The target was a DUF370 domain-containing protein from Bacillota: MFLHVGDDVVVSLKDLILILDLRSAAHAEATRTFLRRCAAEGRVLSGSEANAKSVVVTRDGVHYSPISSLTLMRRANLLRQALPGQLVW

The starting antibody Fv, numbered sequentially along each chain, was: VH: EVQLVESGGGLVQPGGSLRLSCAASGFTFSDYDMHWVRQAPGKGLEWVGWIEPYRGYTDYADSVKGRFTISADTSKNTAYLQMNSLRAEDTAVYYCARDDDDLDYWGQGTLVTVSS VL: DIQMTQSPSSLSASVGDRVTITCRASQDIRDFLAWYQQKPGKAPKLLIYSTSTLQSGVPSRFSGSGSGTDFTLTISSLQPEDFATYYCQQGSKFPWTFGQGTKVEIK

A model of the two together, with the target as the first chain:
Amino acid sequence: MFLHVGDDVVVSLKDLILILDLRSAAHAEATRTFLRRCAAEGRVLSGSEANAKSVVVTRDGVHYSPISSLTLMRRANLLRQALPGQLVW
Amino acid sequence: EVQLVESGGGLVQPGGSLRLSCAASGFTFSDYDMHWVRQAPGKGLEWVGWIEPYRGYTDYADSVKGRFTISADTSKNTAYLQMNSLRAEDTAVYYCARDDDDLDYWGQGTLVTVSS
Amino acid sequence: DIQMTQSPSSLSASVGDRVTITCRASQDIRDFLAWYQQKPGKAPKLLIYSTSTLQSGVPSRFSGSGSGTDFTLTISSLQPEDFATYYCQQGSKFPWTFGQGTKVEIK
Repeated sequence: MFLHVGDDVVVSLKDLILILDLRSAAHAEATRTFLRRCAAEGRVLSGSEANAKSVVVTRDGVHYSPISSLTLMRRANLLRQALPGQLVW
Repeated sequence: EVQLVESGGGLVQPGGSLRLSCAASGFTFSDYDMHWVRQAPGKGLEWVGWIEPYRGYTDYADSVKGRFTISADTSKNTAYLQMNSLRAEDTAVYYCARDDDDLDYWGQGTLVTVSS
Repeated sequence: DIQMTQSPSSLSASVGDRVTITCRASQDIRDFLAWYQQKPGKAPKLLIYSTSTLQSGVPSRFSGSGSGTDFTLTISSLQPEDFATYYCQQGSKFPWTFGQGTKVEIK
């Protein structure tokens, strides 16, 4: 099962760890630190921080997505109903 | 800038078929899920179905399963609702709507009347 | 299917009144609840998503609250342009379902 995360990018649900909401202030500092580390380590796999609403975190790295975390979570839930521990954040 | 324009509504006899179109502009069509919602005259809103245009996944309300088919042509930025075996209770205004944090943009609607 | 029950079905109110509309889901939908406004002859307009988040361009007199199965839309000071029908909608599980609507009329 594959999650479409924007443009021509899909992610296997098996590789999905979590979805970060870039518009939430509640975790902004920790999220910014994590993403800065990903960039420094060459683990930004796709997408642009410009206009991104969310970040899709996988076991191999992260994808910036123009699609909201709410929408991506709903897509993931619809594709896999039985995928436990799926979190937005 | 975001626009959705439905077309293809009209009068059709019971048992007939009709194809609705939803032309989209002002956004990356393949990134957003699309829904069809209908409203019978003087009644509330009823969800008809959904498509994820990039992957082509669909789902439908039980009342239309097997009779209606949702499709999309990403090269034309257009979603379609093929309606077969139409019944009088399918008479409604049909809206298409974009899903980005729920149904954030709707078309103007197109009226489908199923009558002898 | 998840049934959505709105209350009241209709109400009459004056400009400046505080209006409260409730929506109950037949099962837990977490915060996957949206509110729409519809005026006669027009398409619905999204007001609130995720229970309490205002859509861009929606006046701050609108607010939403609740969680799980019980949700509320509040208009703090009713304006002339707010006379319309309001629908709640759950987006937790297909088929998506709407409440039956609440018509807000001039008293």

All structures and outcomes here were computed predictions, untested in the laboratory.

The first step changed heavy-chain aspartate 99 to tyrosine. The aspartate had only grazed the target's Thr71 and Arg74. Predicted affinity was about the same, and the starting design remained the running best. Tyrosine lay against both residues and hydrogen-bonded to Arg74, but heavy-chain Asp102 lost its salt bridge to that arginine and light-chain Phe32 left target Leu70. Gains and losses probably cancelled.

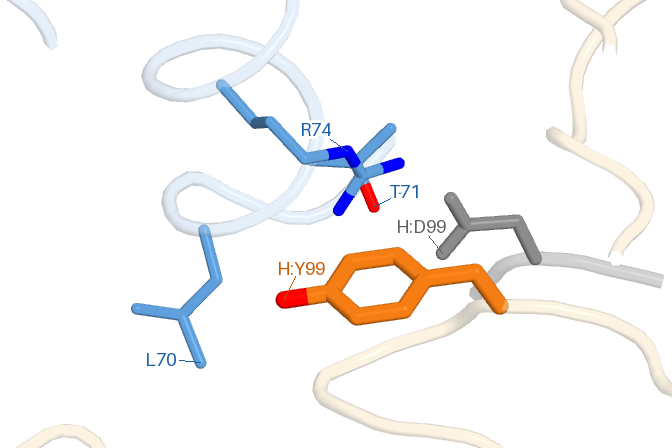
Heavy-chain aspartate 99 (gray) to tyrosine (orange), with target Leu70, Thr71 and Arg74 (blue). Dashes in these pictures mark polar contacts in a single prediction; some don't hold up in repeat predictions, and the text doesn't count them.

At the same lightly engaged position, the next step changed heavy-chain aspartate 99 to glutamate. Predicted affinity rose, making this the running best. Glutamate formed a salt bridge with target Arg74 and a hydrogen bond to Thr71, while the heavy-chain Asp101 backbone gained bonds to target Ser68 and Arg74. One extra methylene apparently brought the charge within reach without displacing its neighbors.

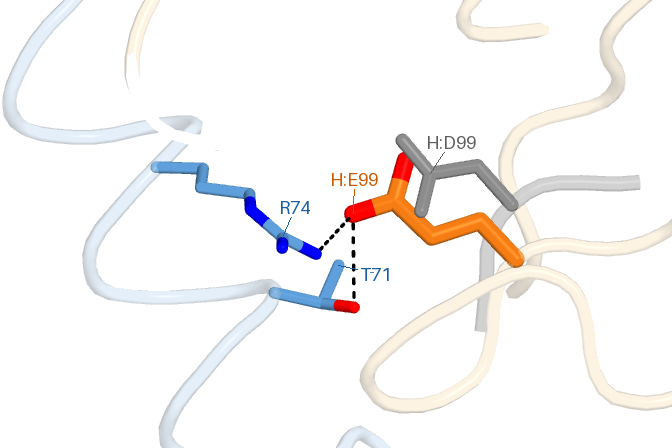
Heavy-chain aspartate 99 to glutamate, with target Thr71 and Arg74.

Two heavy-chain mutations followed, tyrosine 32 to phenylalanine and glutamate 52 to glutamine. The tyrosine had hydrogen-bonded to target Lys53, and the glutamate had rested against target Arg75. The pair raised predicted affinity and was carried forward. Phe32 only brushed the target's Lys53, Pro66 and Arg75, Gln52 stayed against Arg75, and heavy-chain Tyr57 reached target Leu87. These contacts did not clearly explain the gain, and neither mutation could be credited alone.

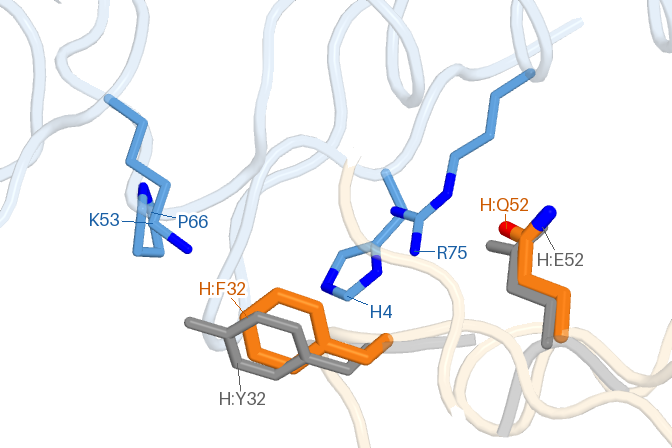
Heavy-chain tyrosine 32 to phenylalanine and glutamate 52 to glutamine, with target Lys53, Pro66 and Arg75.

Next came heavy-chain aspartate 59 to asparagine and aspartate 102 to proline. Asp59 had skimmed target Gln86, whereas Asp102 had formed a salt bridge with target Arg74. Predicted affinity fell, and both were discarded. Neither new residue held a steady contact. The lost bridge was a likely cause, though proline may also have strained the loop.

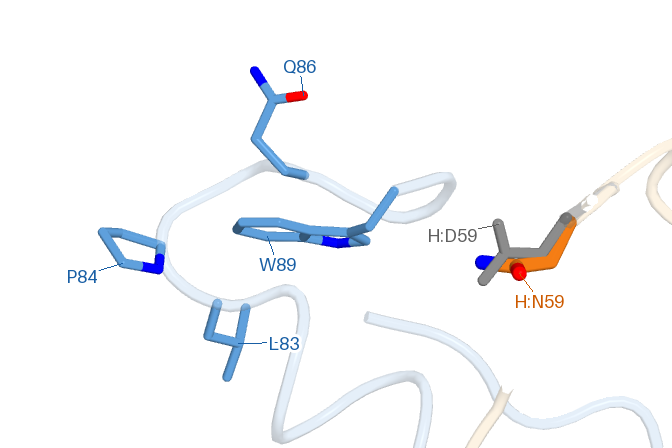
Heavy-chain aspartate 59 to asparagine, with target Leu83, Pro84, Gln86 and Trp89.

Heavy-chain serine 30 to glycine was then paired with heavy-chain aspartate 59 to proline. The original residues had lightly touched target His4 and Gln86, respectively. Predicted affinity fell sharply, so the running best stood. The antibody could not be placed on the target with confidence, leaving no contacts to interpret. Glycine loosens a backbone and proline restricts it, so either might have disturbed the binding loops.

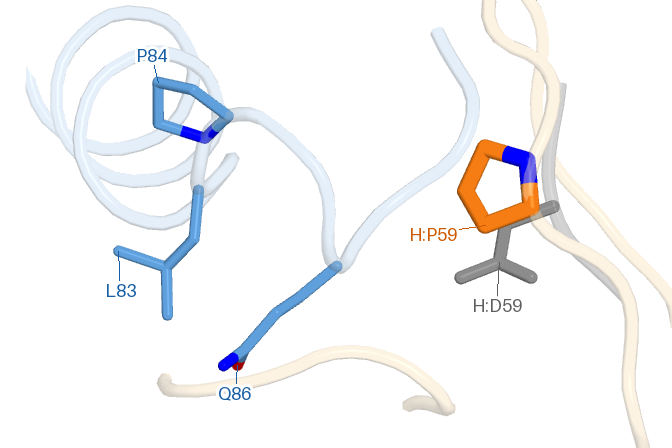
Heavy-chain aspartate 59 to proline, with target Leu83, Pro84 and Gln86.

Another step changed heavy-chain aspartate 31 to asparagine and aspartate 102 to threonine. Asp31 had nestled against target Gly6 and Ile67 and bonded to the backbone of Asp7, despite their like charges; Asp102 had paired with target Arg74. Predicted affinity fell, and neither was kept. Asn31 preserved those contacts and added a hydrogen bond to Asp7, but Thr102 lost the salt bridge, and heavy-chain Asp101 lost its bonds to target Ser68. These losses plausibly outweighed any relief of repulsion.

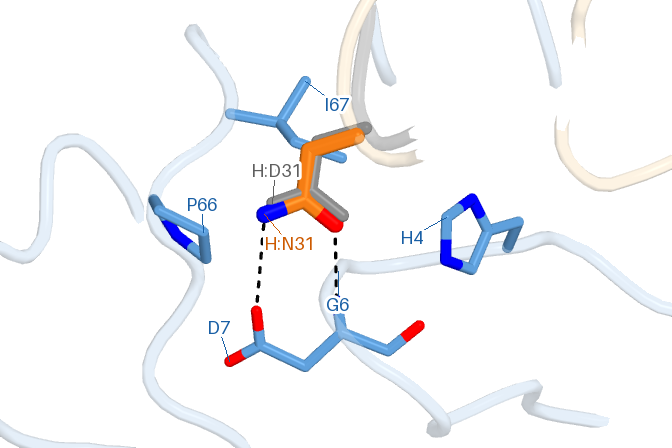
Heavy-chain aspartate 31 to asparagine, with target Gly6, Asp7 and Ile67.

Heavy-chain tyrosine 57 to arginine replaced a ring that had leaned on target Leu79, Leu87 and Trp89. With predicted affinity essentially level, the running best stayed. Arginine merely grazed target Leu78, while heavy-chain Phe32 and Tyr54 settled onto target Ile67 and Val10, perhaps compensating for the lost packing.

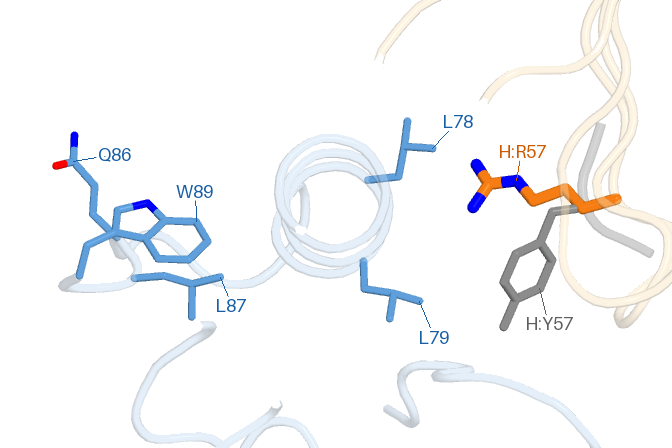
Heavy-chain tyrosine 57 to arginine, with target Leu78, Leu79, Leu87 and Trp89.

The following step combined heavy-chain tyrosine 54 to phenylalanine with light-chain tyrosine 49 to threonine. Tyr54 had lain against target His4 and Asp8, and Tyr49, a framework residue, had brushed target Arg23 and Leu70. Predicted affinity fell, and both tyrosines stayed. Phe54 kept the same partners, while Thr49 grazed only Leu70. Such small contact changes left the fall unexplained.

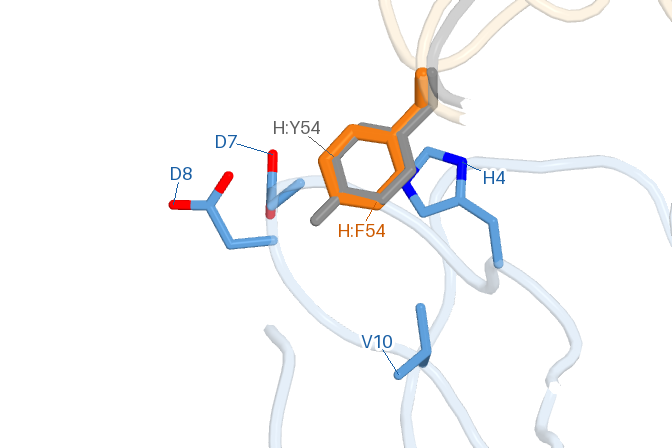
Heavy-chain tyrosine 54 to phenylalanine, with target His4, Asp8 and Val10.

Heavy-chain tryptophan 50 to serine was tried with heavy-chain glutamine 52 to glutamate. The tryptophan had covered target Leu78, and the glutamine had rested on target Arg75. A fall in predicted affinity ruled the pair out. Glu52 gained a salt bridge to Arg75, but Ser50 made no lasting contact and heavy-chain Tyr57 left target Leu87. The new bridge apparently could not repay the lost hydrophobic packing.

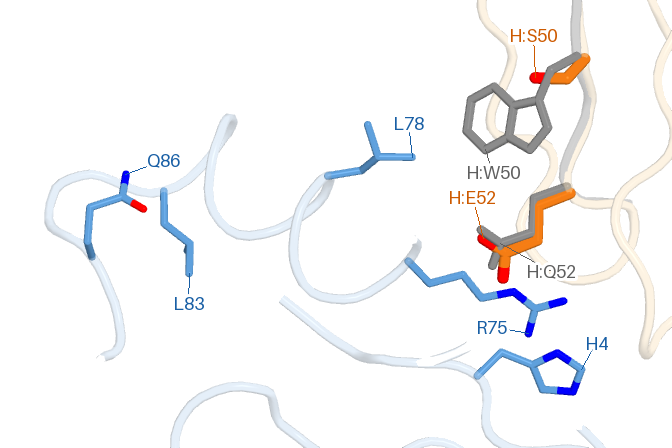
Heavy-chain tryptophan 50 to serine and glutamine 52 to glutamate, with target Arg75 and Leu78.

A single mutation, heavy-chain tryptophan 50 to asparagine, then replaced the same ring beside target Leu78. Predicted affinity fell again, and tryptophan was retained. Asparagine had no stable partner, and heavy-chain Tyr57 again lost target Leu87. This suggested that the large ring both covered Leu78 and supported nearby packing.

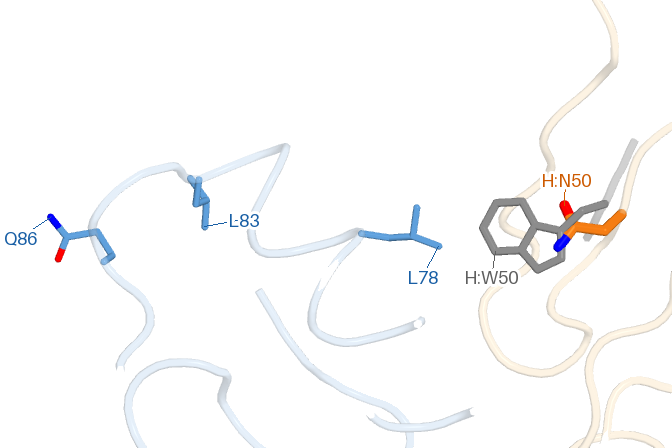
Heavy-chain tryptophan 50 to asparagine, with target Leu78, Leu83 and Gln86.

Light-chain tyrosine 49 to isoleucine revisited the framework residue at the edge of target Arg23 and Leu70. Predicted affinity hardly moved, and the mutation was not adopted. Isoleucine only skimmed Leu70, so the tyrosine seemed to contribute little in this design.

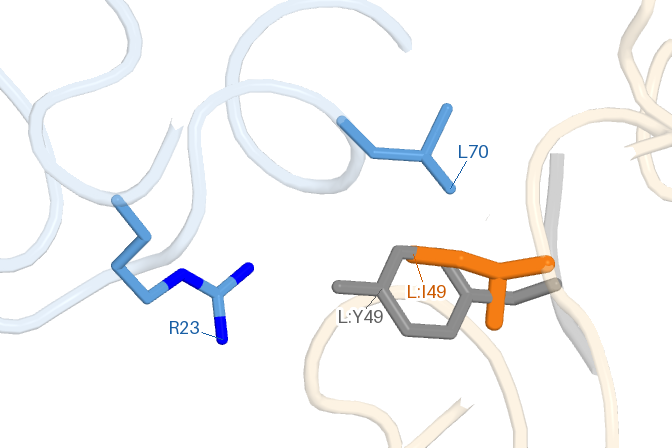
Light-chain tyrosine 49 to isoleucine, with target Arg23 and Leu70.

The next step, light-chain arginine 30 to serine, altered a residue in glancing contact with target Asn77. No real change in predicted affinity followed, and the running best stood. Serine had no steady contact, consistent with a peripheral position.

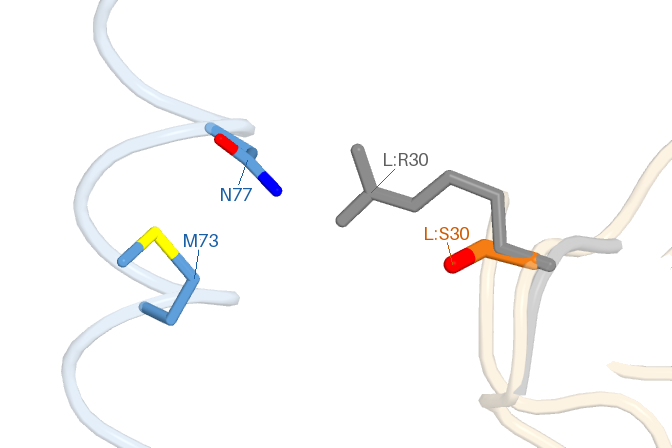
Light-chain arginine 30 to serine, with target Met73 and Asn77.

Heavy-chain aspartate 31 to alanine came next, with light-chain serine 50 to methionine. Asp31 had engaged target Gly6, Asp7, Ile67 and Arg75, while Ser50 had just reached target Leu70. Predicted affinity fell steeply, and both were dropped. Methionine packed against Leu70, but alanine lost Gly6 and the bond to the Asp7 backbone, and heavy-chain Arg55 lost its bond to the backbone of target Phe2. A looser hold on the target's N-terminal segment was a plausible cause, although methionine could have contributed.

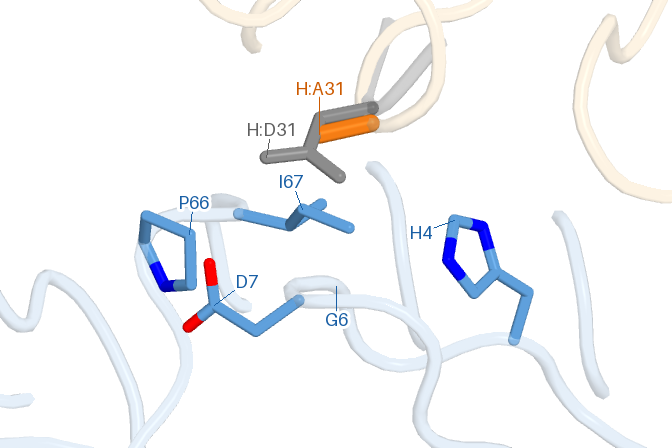
Heavy-chain aspartate 31 to alanine, with target Gly6, Asp7 and Ile67.

Heavy-chain tryptophan 50 to asparagine returned alongside heavy-chain arginine 55 to glutamine. Trp50 had covered target Leu78; Arg55 had touched target His4 and bonded to the Phe2 backbone. Predicted affinity held about steady, and the running best was unchanged. Gln55 kept both contacts, and Asn50 again lost Leu78, but this time heavy-chain Tyr57 held on to target Leu87. Glutamine seemed to offset the tryptophan's loss, though its own contacts did not show how.

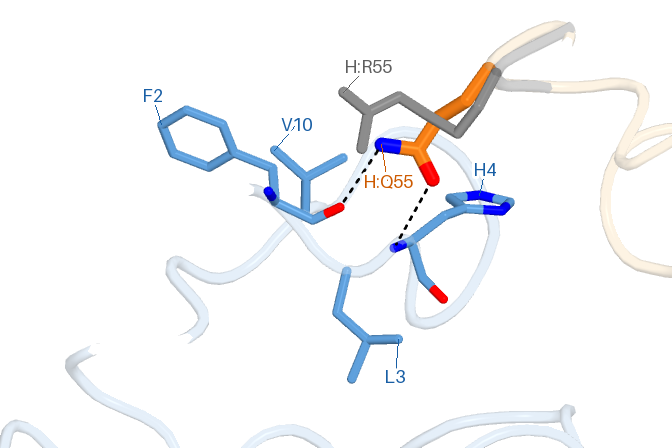
Heavy-chain arginine 55 to glutamine, with target Phe2, Leu3, His4 and Val10.

Heavy-chain serine 30 to lysine was then combined with heavy-chain tyrosine 57 to arginine. The serine had grazed target His4, and the tyrosine had leaned on target Leu79, Leu87 and Trp89. Predicted affinity rose, and both entered the running best. Lys30 lay against target Asp7 and formed a salt bridge with Asp8, while Arg57 only brushed target Leu78 and Gln81. Because Arg57 alone had made little difference, the gain probably came from lysine reaching this acidic loop.

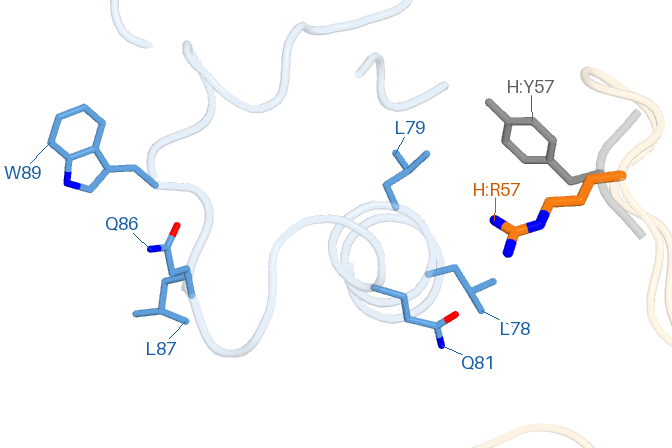
Heavy-chain tyrosine 57 to arginine, with target Leu78, Leu79, Gln81, Leu87 and Trp89.

That design was the best overall, with a confidently modelled interface and predicted affinity far above the start. It carried heavy-chain Lys30, Phe32, Gln52, Arg57 and Glu99: VH: EVQLVESGGGLVQPGGSLRLSCAASGFTFKDFDMHWVRQAPGKGLEWVGWIQPYRGRTDYADSVKGRFTISADTSKNTAYLQMNSLRAEDTAVYYCAREDDDLDYWGQGTLVTVSS VL: DIQMTQSPSSLSASVGDRVTITCRASQDIRDFLAWYQQKPGKAPKLLIYSTSTLQSGVPSRFSGSGSGTDFTLTISSLQPEDFATYYCQQGSKFPWTFGQGTKVEIK

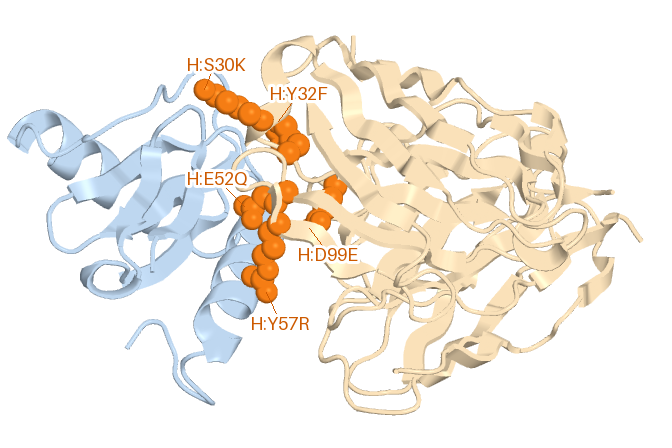
The final complex, with the target pale blue, the binder pale orange and the mutated side chains as orange spheres.

Overall, the predictions favored acidic side chains facing the target's basic residues. Heavy-chain Glu99 and Asp102 paired with target Arg74, and heavy-chain Asp33, Asp100 and Asp101 with target Arg75, Lys53 and Arg23, respectively. Reach appeared to matter too, as glutamate outdid aspartate at heavy-chain 99. By the target's acidic Asp7 and Asp8, the predictions favored a long, positive side chain at heavy-chain 30 and a short, hydrogen-bonding one at 31.

Aromatic rings supplied much of the modelled packing: heavy-chain Trp50 and light-chain Phe94 on target Leu78, heavy-chain Tyr54 on target His4 and Val10, heavy-chain Phe32 on target Ile67, and light-chain Phe32 and Trp96 on target Leu70 and Arg74. Heavy-chain 57 and light-chain 30 and 49 tolerated the single mutations tried. The predictions argued against a small polar residue at heavy-chain 50 without a compensating change. Less certainly, because these mutations came in pairs, they argued against removing the acid at heavy-chain 31 or 102, or placing glycine at heavy-chain 30 with proline at 59.